Researcher: The target is a LytTR-family two-component transcriptional regulator from Sphingobacteriaceae, possibly just one domain: MRCLICAIVEDEPLAVQMLKGYISKRSDLTLVATIDNVYDFHVIIKRITPDIIFLDFKTPGFDGDVDKILDQISPNSIVINTSASPLSRFRNKEEIENNNKVYELLKPFSLEKFNECIDFLLAIGHFQ

The starting design is a 64-residue minibinder: MTADEIPEEMADILLKYMTEEEGRVFIEFARAQKSGDEAWRAEMQRRMEEVARRARRRRERARQ

Backbone model:
Amino acid sequence: MRCLICAIVEDEPLAVQMLKGYISKRSDLTLVATIDNVYDFHVIIKRITPDIIFLDFKTPGFDGDVDKILDQISPNSIVINTSASPLSRFRNKEEIENNNKVYELLKPFSLEKFNECIDFLLAIGHFQ
Amino acid sequence: MTADEIPEEMADILLKYMTEEEGRVFIEFARAQKSGDEAWRAEMQRRMEEVARRARRRRERARQ
Repeated sequence: MRCLICAIVEDEPLAVQMLKGYISKRSDLTLVATIDNVYDFHVIIKRITPDIIFLDFKTPGFDGDVDKILDQISPNSIVINTSASPLSRFRNKEEIENNNKVYELLKPFSLEKFNECIDFLLAIGHFQ
Repeated sequence: MTADEIPEEMADILLKYMTEEEGRVFIEFARAQKSGDEAWRAEMQRRMEEVARRARRRRERARQ
């Protein structure tokens, strides 16, 4: 069984703690980085390529240009939007169709919803 | 010591001062830690110790 490498981009301590807890309950996930601002994100993401990035777009330093942030991310990484708002709120309508590797897990979410999200991603085979 | 028990201070140094090539070593280290392959874990631990040493030196130089 292949272990998937995760990173968290989130500045709210309780949200980070919740995600760490959910990830720790899965034997198929390993957390390697927690990132609480966009400046560290740009440095760190150049050094590592996680399989999954849990990203809250409200993290400090994200200036509302979500496509610029996503363009920095390897196409081999899956982004899970853990904001309170869907990705479409951060874009105009025409650009939404250009980013097929972003999945939604909007706050508030339960462990059950977290597990459903991960199980879905594993089932569709993105990480082969 | 396991990957999930790396002290926060060391983790911060690694993530900020590793090179891109060393980042690939770090990811392989993390995968090896959850494998049943003792030889692979041992090899990646040795390589990771060198990565950590280099990252610490880069941080030391950056602070001067």

How does it sit?

Modeller: All structures and outcomes here are computed, not measured. The binder's second helix lays Phe26 and Ile27 across the target's Ile5, Val32 and Ile48, with Arg31 and Lys34 further along. In the preceding loop, Leu15 rests on target Ala33 and Ile44, Lys16 pairs with target Asp40, and Met18's backbone hydrogen-bonds to target Arg47.

Researcher: Gly23 grazes the target's Arg47 and Ile48, Ile27 contacts its Ile5 and Ile48, and Lys34 meets its Cys3 and Leu29 backbone. What does Gly23Met + Ile27His + Lys34Gln do?

Modeller: Predicted binding drops sharply, leaving no reliable pose. Polar histidine may suit the hydrophobic patch poorly, but the three changes can't be separated.

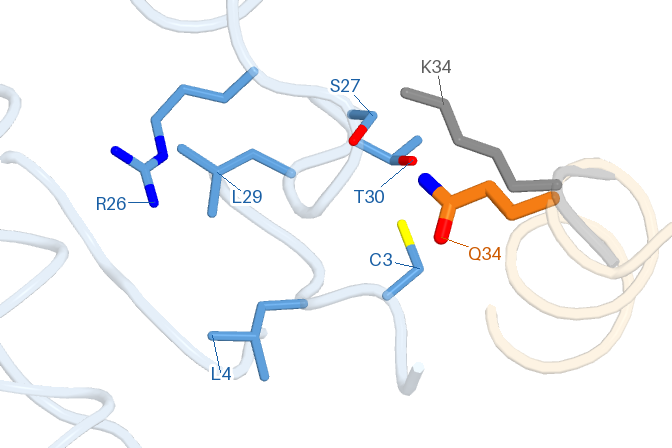
Lys34Gln overlaid on the starting pose near target Cys3 and Leu29, with the old side chain gray, the new orange and target residues blue. Only one of the repeated predictions is pictured each time, with dashes for its possible hydrogen bonds; the description keeps to bonds found in a majority of the models.

Researcher: Thr19 and Glu20 skim target Arg47, and Glu20 also target Lys46. Does Thr19Arg + Glu20Lys at least match the start?

Modeller: No, it is predicted to fall far short, with no dependable placement. Two new positive charges facing a positive patch probably repel it.

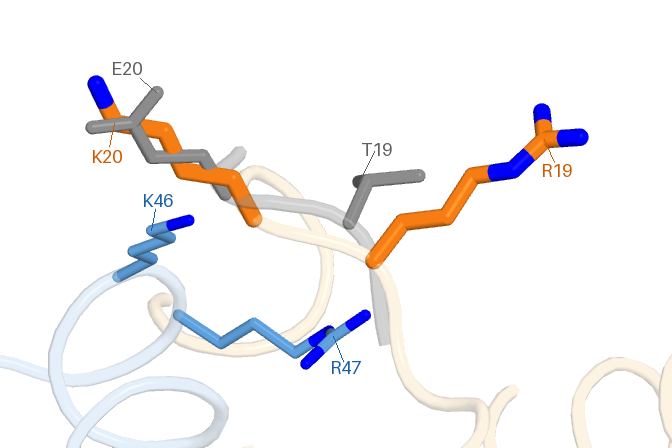
Thr19Arg + Glu20Lys beside target Lys46 and Arg47.

Researcher: Arg24 only brushes target Arg47. Should I prioritize Arg24Tyr?

Modeller: No, expected binding falls steeply and the pose becomes uncertain. So faint a contact doesn't explain that.

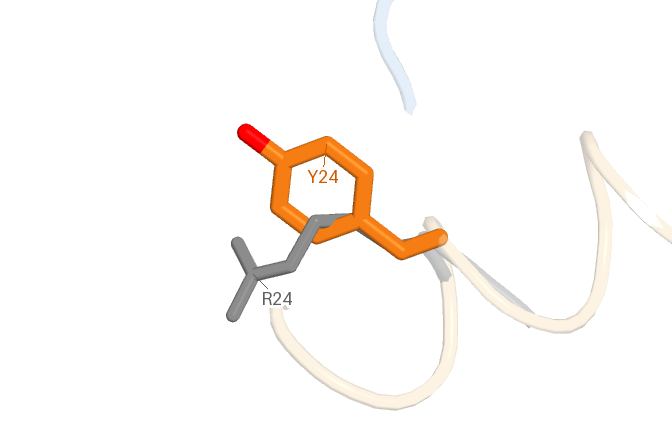
Arg24Tyr overlaid on the starting pose, with no target residue close enough to draw.

Researcher: Arg31 lies against the target's Arg2 and Ile5, bonds to its Cys3 backbone and pairs with its Asp51. Thr19 skims its Arg47. What comes of Thr19Glu + Arg31Leu?

Modeller: A large predicted reduction, without a convincing pose. Leucine can't make arginine's polar links, though Glu19 may share the blame.

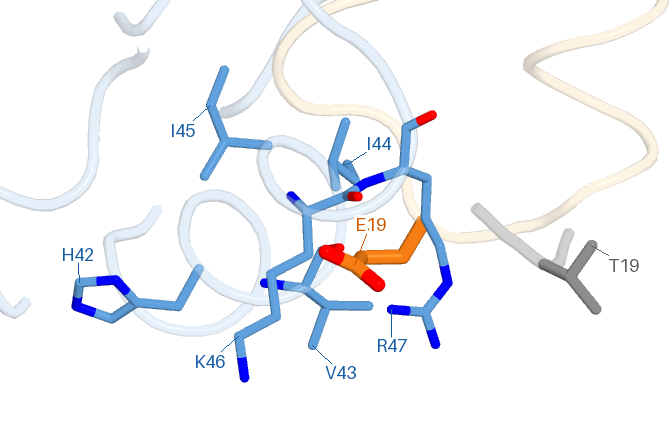
Thr19Glu overlaid on the starting pose near target Lys46 and Arg47.

Researcher: Met18 has its backbone bond to target Arg47, and Gln33 has no steady contact. Does Met18Leu + Gln33Ile hold its own?

Modeller: Yes, it far surpasses the start in predicted binding and becomes the working design. Leu18 keeps the bond, and Ile33 just reaches target Thr30. Elsewhere, Ile6 meets target Val32, Lys16 meets target Ile44, and Ala11 bonds backbone to backbone with target Thr34. The pair may seat the binder better, but neither earns the credit alone.

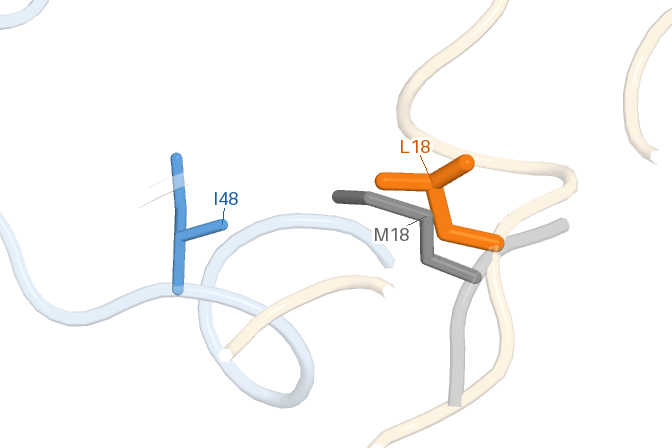
Met18Leu beside target Ile48.

Researcher: Ala30 lightly touches the target's Ile5, Thr30 and Val32. Is Ala30Ile worth prioritizing?

Modeller: No, modelled binding falls heavily. Ile30 does pack against target Ile5 and Val32, and Lys34 gains target Thr30. But Ala11 and Lys34 lose their bonds to the target's backbone, and Arg31 leaves its Ile5. The extra bulk probably pushes the helix out of position.

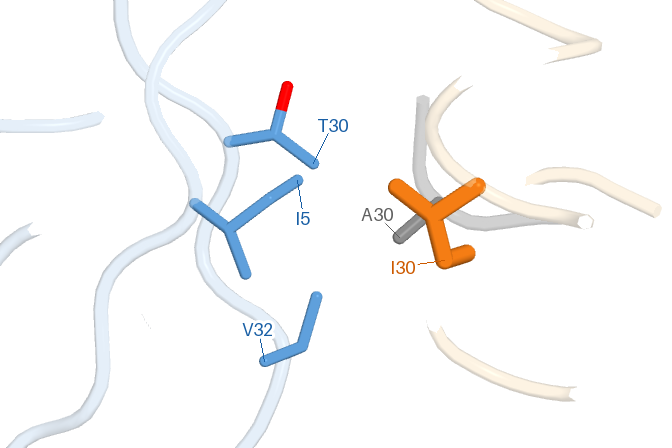
Ala30Ile among target Ile5, Thr30 and Val32.

Researcher: Ala11 has that backbone bond to target Thr34. What is the outcome of Ala11Met?

Modeller: No meaningful predicted shift, so the working design stays. Met11 spreads over the target's Leu31, Val32 and Ala33 but gives up the bond, apparently an even trade.

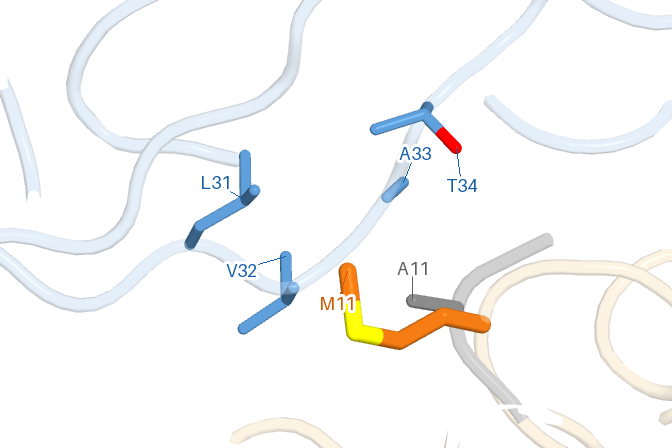
Ala11Met along target Leu31 through Thr34.

Researcher: Phe26 rests on target Val32 and Ile48, and Ala11 still bonds to target Thr34. Does Ala11Val + Phe26Leu clear the working design's bar?

Modeller: No, it is expected to fall short. Val11 holds no steady contact, Leu26 merely grazes target Ile48, and Ile6 leaves target Val32. Asp12 and Lys34 gain bonds to the target's backbone, but these seemingly can't offset the lost hydrophobic cover.

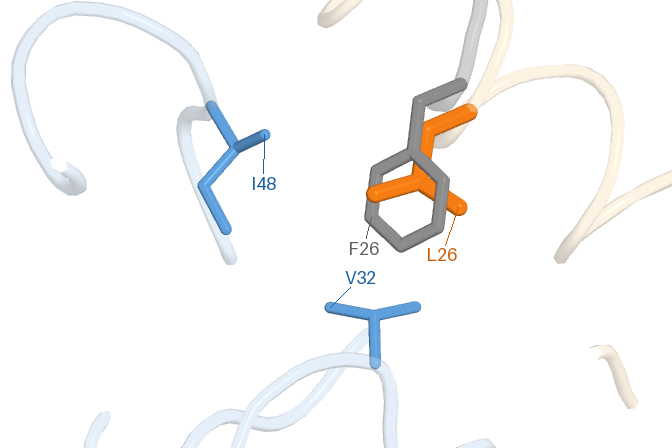
Phe26Leu beside target Val32 and Ile48.

Researcher: Asp12 brushes target Lys20 and Thr34, Ile27 sits on target Ile5 and Ile48, and Lys34 holds target Cys3 and Leu29. Should I favor Asp12Asn + Ile27Leu + Lys34Tyr?

Modeller: No, predicted binding plunges and no trustworthy pose emerges. Leucine's different branching or the loss of lysine's amino group could matter, but no cause is isolated.

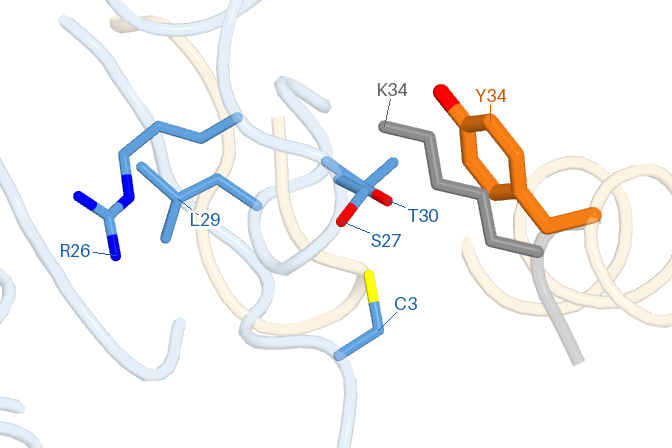
Lys34Tyr overlaid on the working design's pose near target Cys3, Leu29 and Thr30.

Researcher: Pro7 has no steady contact, Ala11 bonds to target Thr34, and Lys16 pairs with target Asp40 and touches target Ile44. What follows from Pro7His + Ala11Met + Lys16Pro?

Modeller: A predicted improvement, making this the working design. His7 bonds to target Leu31's backbone, Met11 covers target Leu31 and Val32, and Pro16's backbone bonds to target Arg47. Ile27 gains target Val32 and Lys34 target Thr30, while Ile6 loses target Val32 and Phe26 target Ile48. Ala11Met alone is neutral, so the gain presumably needs His7, Pro16 or both.

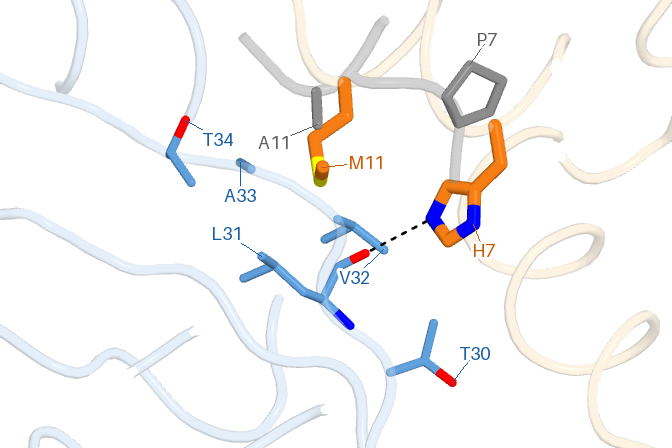
Pro7His + Ala11Met along target Thr30 through Thr34.

Researcher: Arg31 engages the target's Cys3, Ile5 and Asp51, but sits near its like-charged Arg2. Is Arg31Glu at least as good?

Modeller: No, it falls short in the predictions. Glu31 keeps only target Ile5, although Glu8, Pro16 and Lys34 gain contacts. Losing the Cys3 bond and facing Asp51 with a negative charge probably outweigh any relief near Arg2.

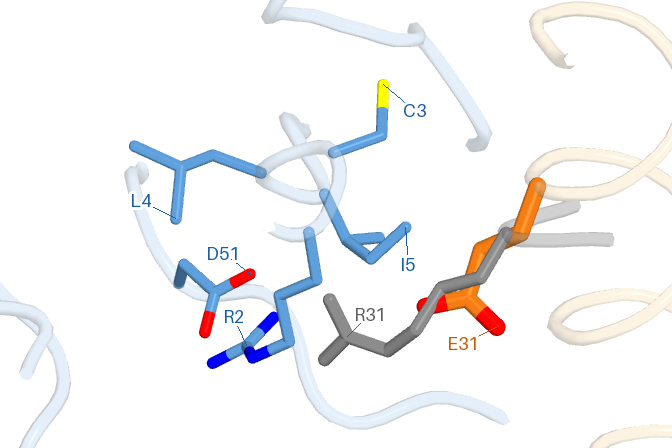
Arg31Glu among target Arg2, Cys3, Ile5 and Asp51.

Researcher: Leu18 bonds to target Arg47, Arg31 has those same partners, and Lys34 meets target Cys3, Leu29 and Thr30. Does Leu18Phe + Arg31Glu + Lys34Phe deserve priority?

Modeller: No, computed binding collapses, with no settled pose. Arg31Glu alone costs less, so one or both phenylalanines likely add harm. At position 34, the ring can't replace lysine's hydrogen bond.

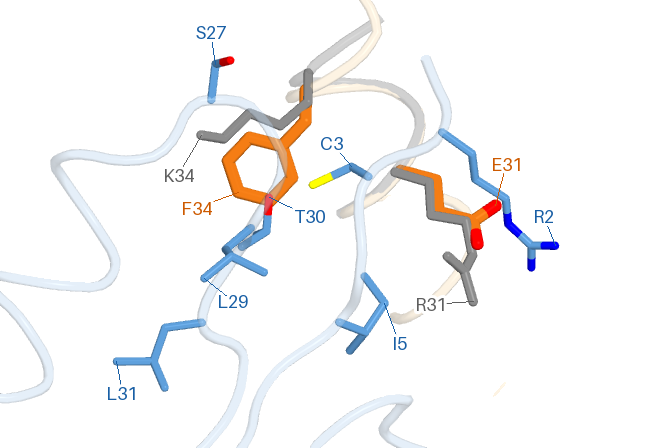
Arg31Glu + Lys34Phe overlaid on the working design's pose near target Cys3, Ile5 and Leu29.

Researcher: Asp4 has no steady contact, His7 bonds to target Leu31, and Met11 covers target Leu31 and Val32. How does Asp4Glu + His7Ala + Met11Ala fare?

Modeller: A large predicted reduction. Glu4 stays out of contact, Ala7 hardly reaches target Leu31, and Lys34 loses target Thr30. Yet Ala11 touches target Val32 and Ala33 and bonds to target Thr34, while Asp12 gains polar contacts. Alanine and methionine tie at position 11 in the earlier comparison, so losing His7's bond is a plausible but unproven cause.

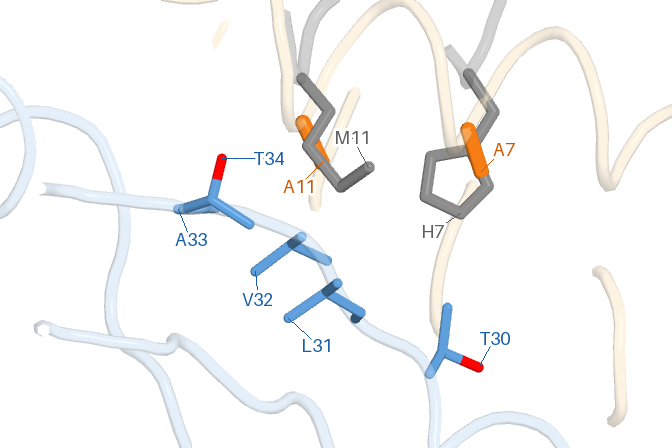
His7Ala + Met11Ala along target Thr30 through Thr34.

Researcher: Gly23 just skims target Arg47 and Ile48. Does Gly23Leu measure up to the working design?

Modeller: Yes, it is predicted to surpass it and takes its place. Leu23 packs against both residues, probably filling space that glycine leaves empty, and leucine generally favors a helix. Glu20 and the Leu15 backbone now engage target Arg47, and Glu8 pairs with target Lys20.

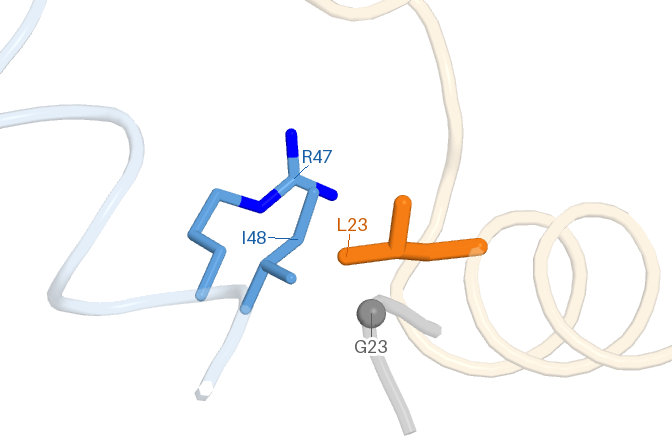
Gly23Leu against target Arg47 and Ile48.

Researcher: Ala30 now makes a backbone hydrogen bond to target Thr30. Should I prioritize Ala30Pro?

Modeller: No, expected binding falls sharply. Pro30 touches target Thr30 without that bond. Arg31 loses target Cys3 and Ile5, and Lys34 its bond to target Ile23's backbone. Proline lacks a backbone NH and likely distorts the helix, disturbing its neighbors as isoleucine does.

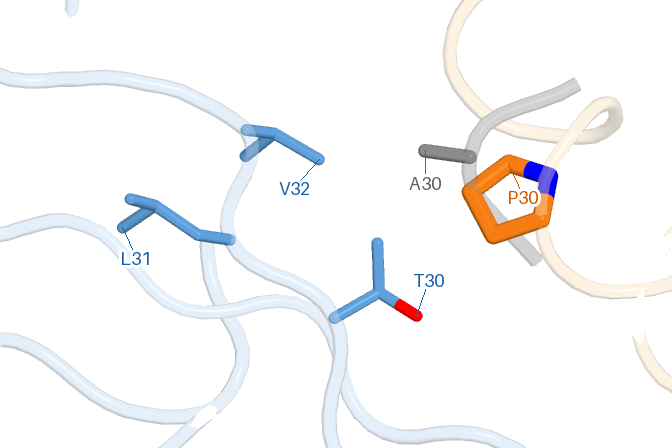
Ala30Pro beside target Thr30, Leu31 and Val32.

Researcher: Glu20 forms a salt bridge with target Arg47. What is the outcome of Glu20Asp?

Modeller: No meaningful shift is predicted, so Glu20 stays. Asp20 keeps the bridge, suggesting that charge matters more than length here.

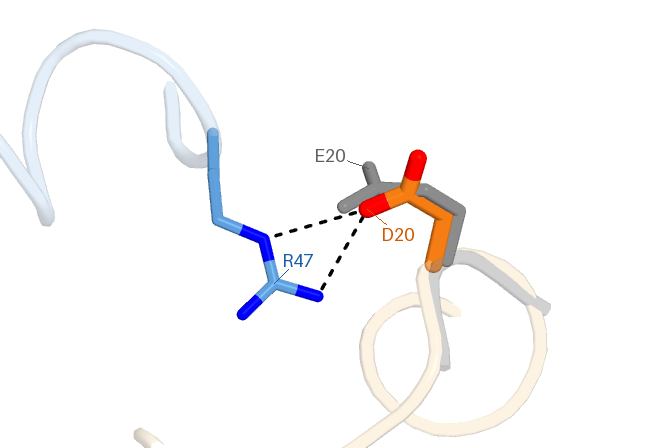
Glu20Asp beside target Arg47.

Researcher: Which design is best overall?

Modeller: The one carrying Pro7His + Ala11Met + Lys16Pro + Met18Leu + Gly23Leu + Gln33Ile. It has a confident modelled interface and far better predicted binding than the start. Its sequence is: MTADEIHEEMMDILLPYLTEEELRVFIEFARAIKSGDEAWRAEMQRRMEEVARRARRRRERARQ

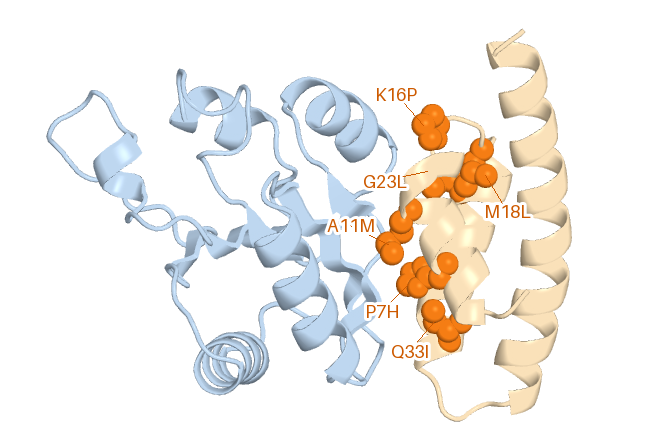
The whole final complex, with the target pale blue, the binder pale orange and side chains that differ from the start as orange spheres.

Researcher: What does this target want from a binder?

Modeller: The predictions favor hydrophobic cover over its Ile5, Val32 and Ile48, supplied by the binder's Leu23, Phe26 and Ile27, with a small alanine at position 30. Target Arg47 takes backbone bonds from the binder's loop and an acidic partner at position 20, either glutamate or aspartate.

They also favor long, positively charged hydrogen-bond donors at binder positions 31 and 34, reaching the target's backbone around Cys3 and Leu29. In the first helix, His7 bonds to target Leu31, Glu8 pairs with target Lys20, and position 11 accepts alanine or methionine. Support for positions 7, 18, 26, 27, 33 and 34 comes only from combined changes, so it is less certain.

The predictions argue against isoleucine or proline at binder position 30, glutamate at 31, added positive charge facing target Lys46 and Arg47, and, for unclear reasons, tyrosine at binder position 24.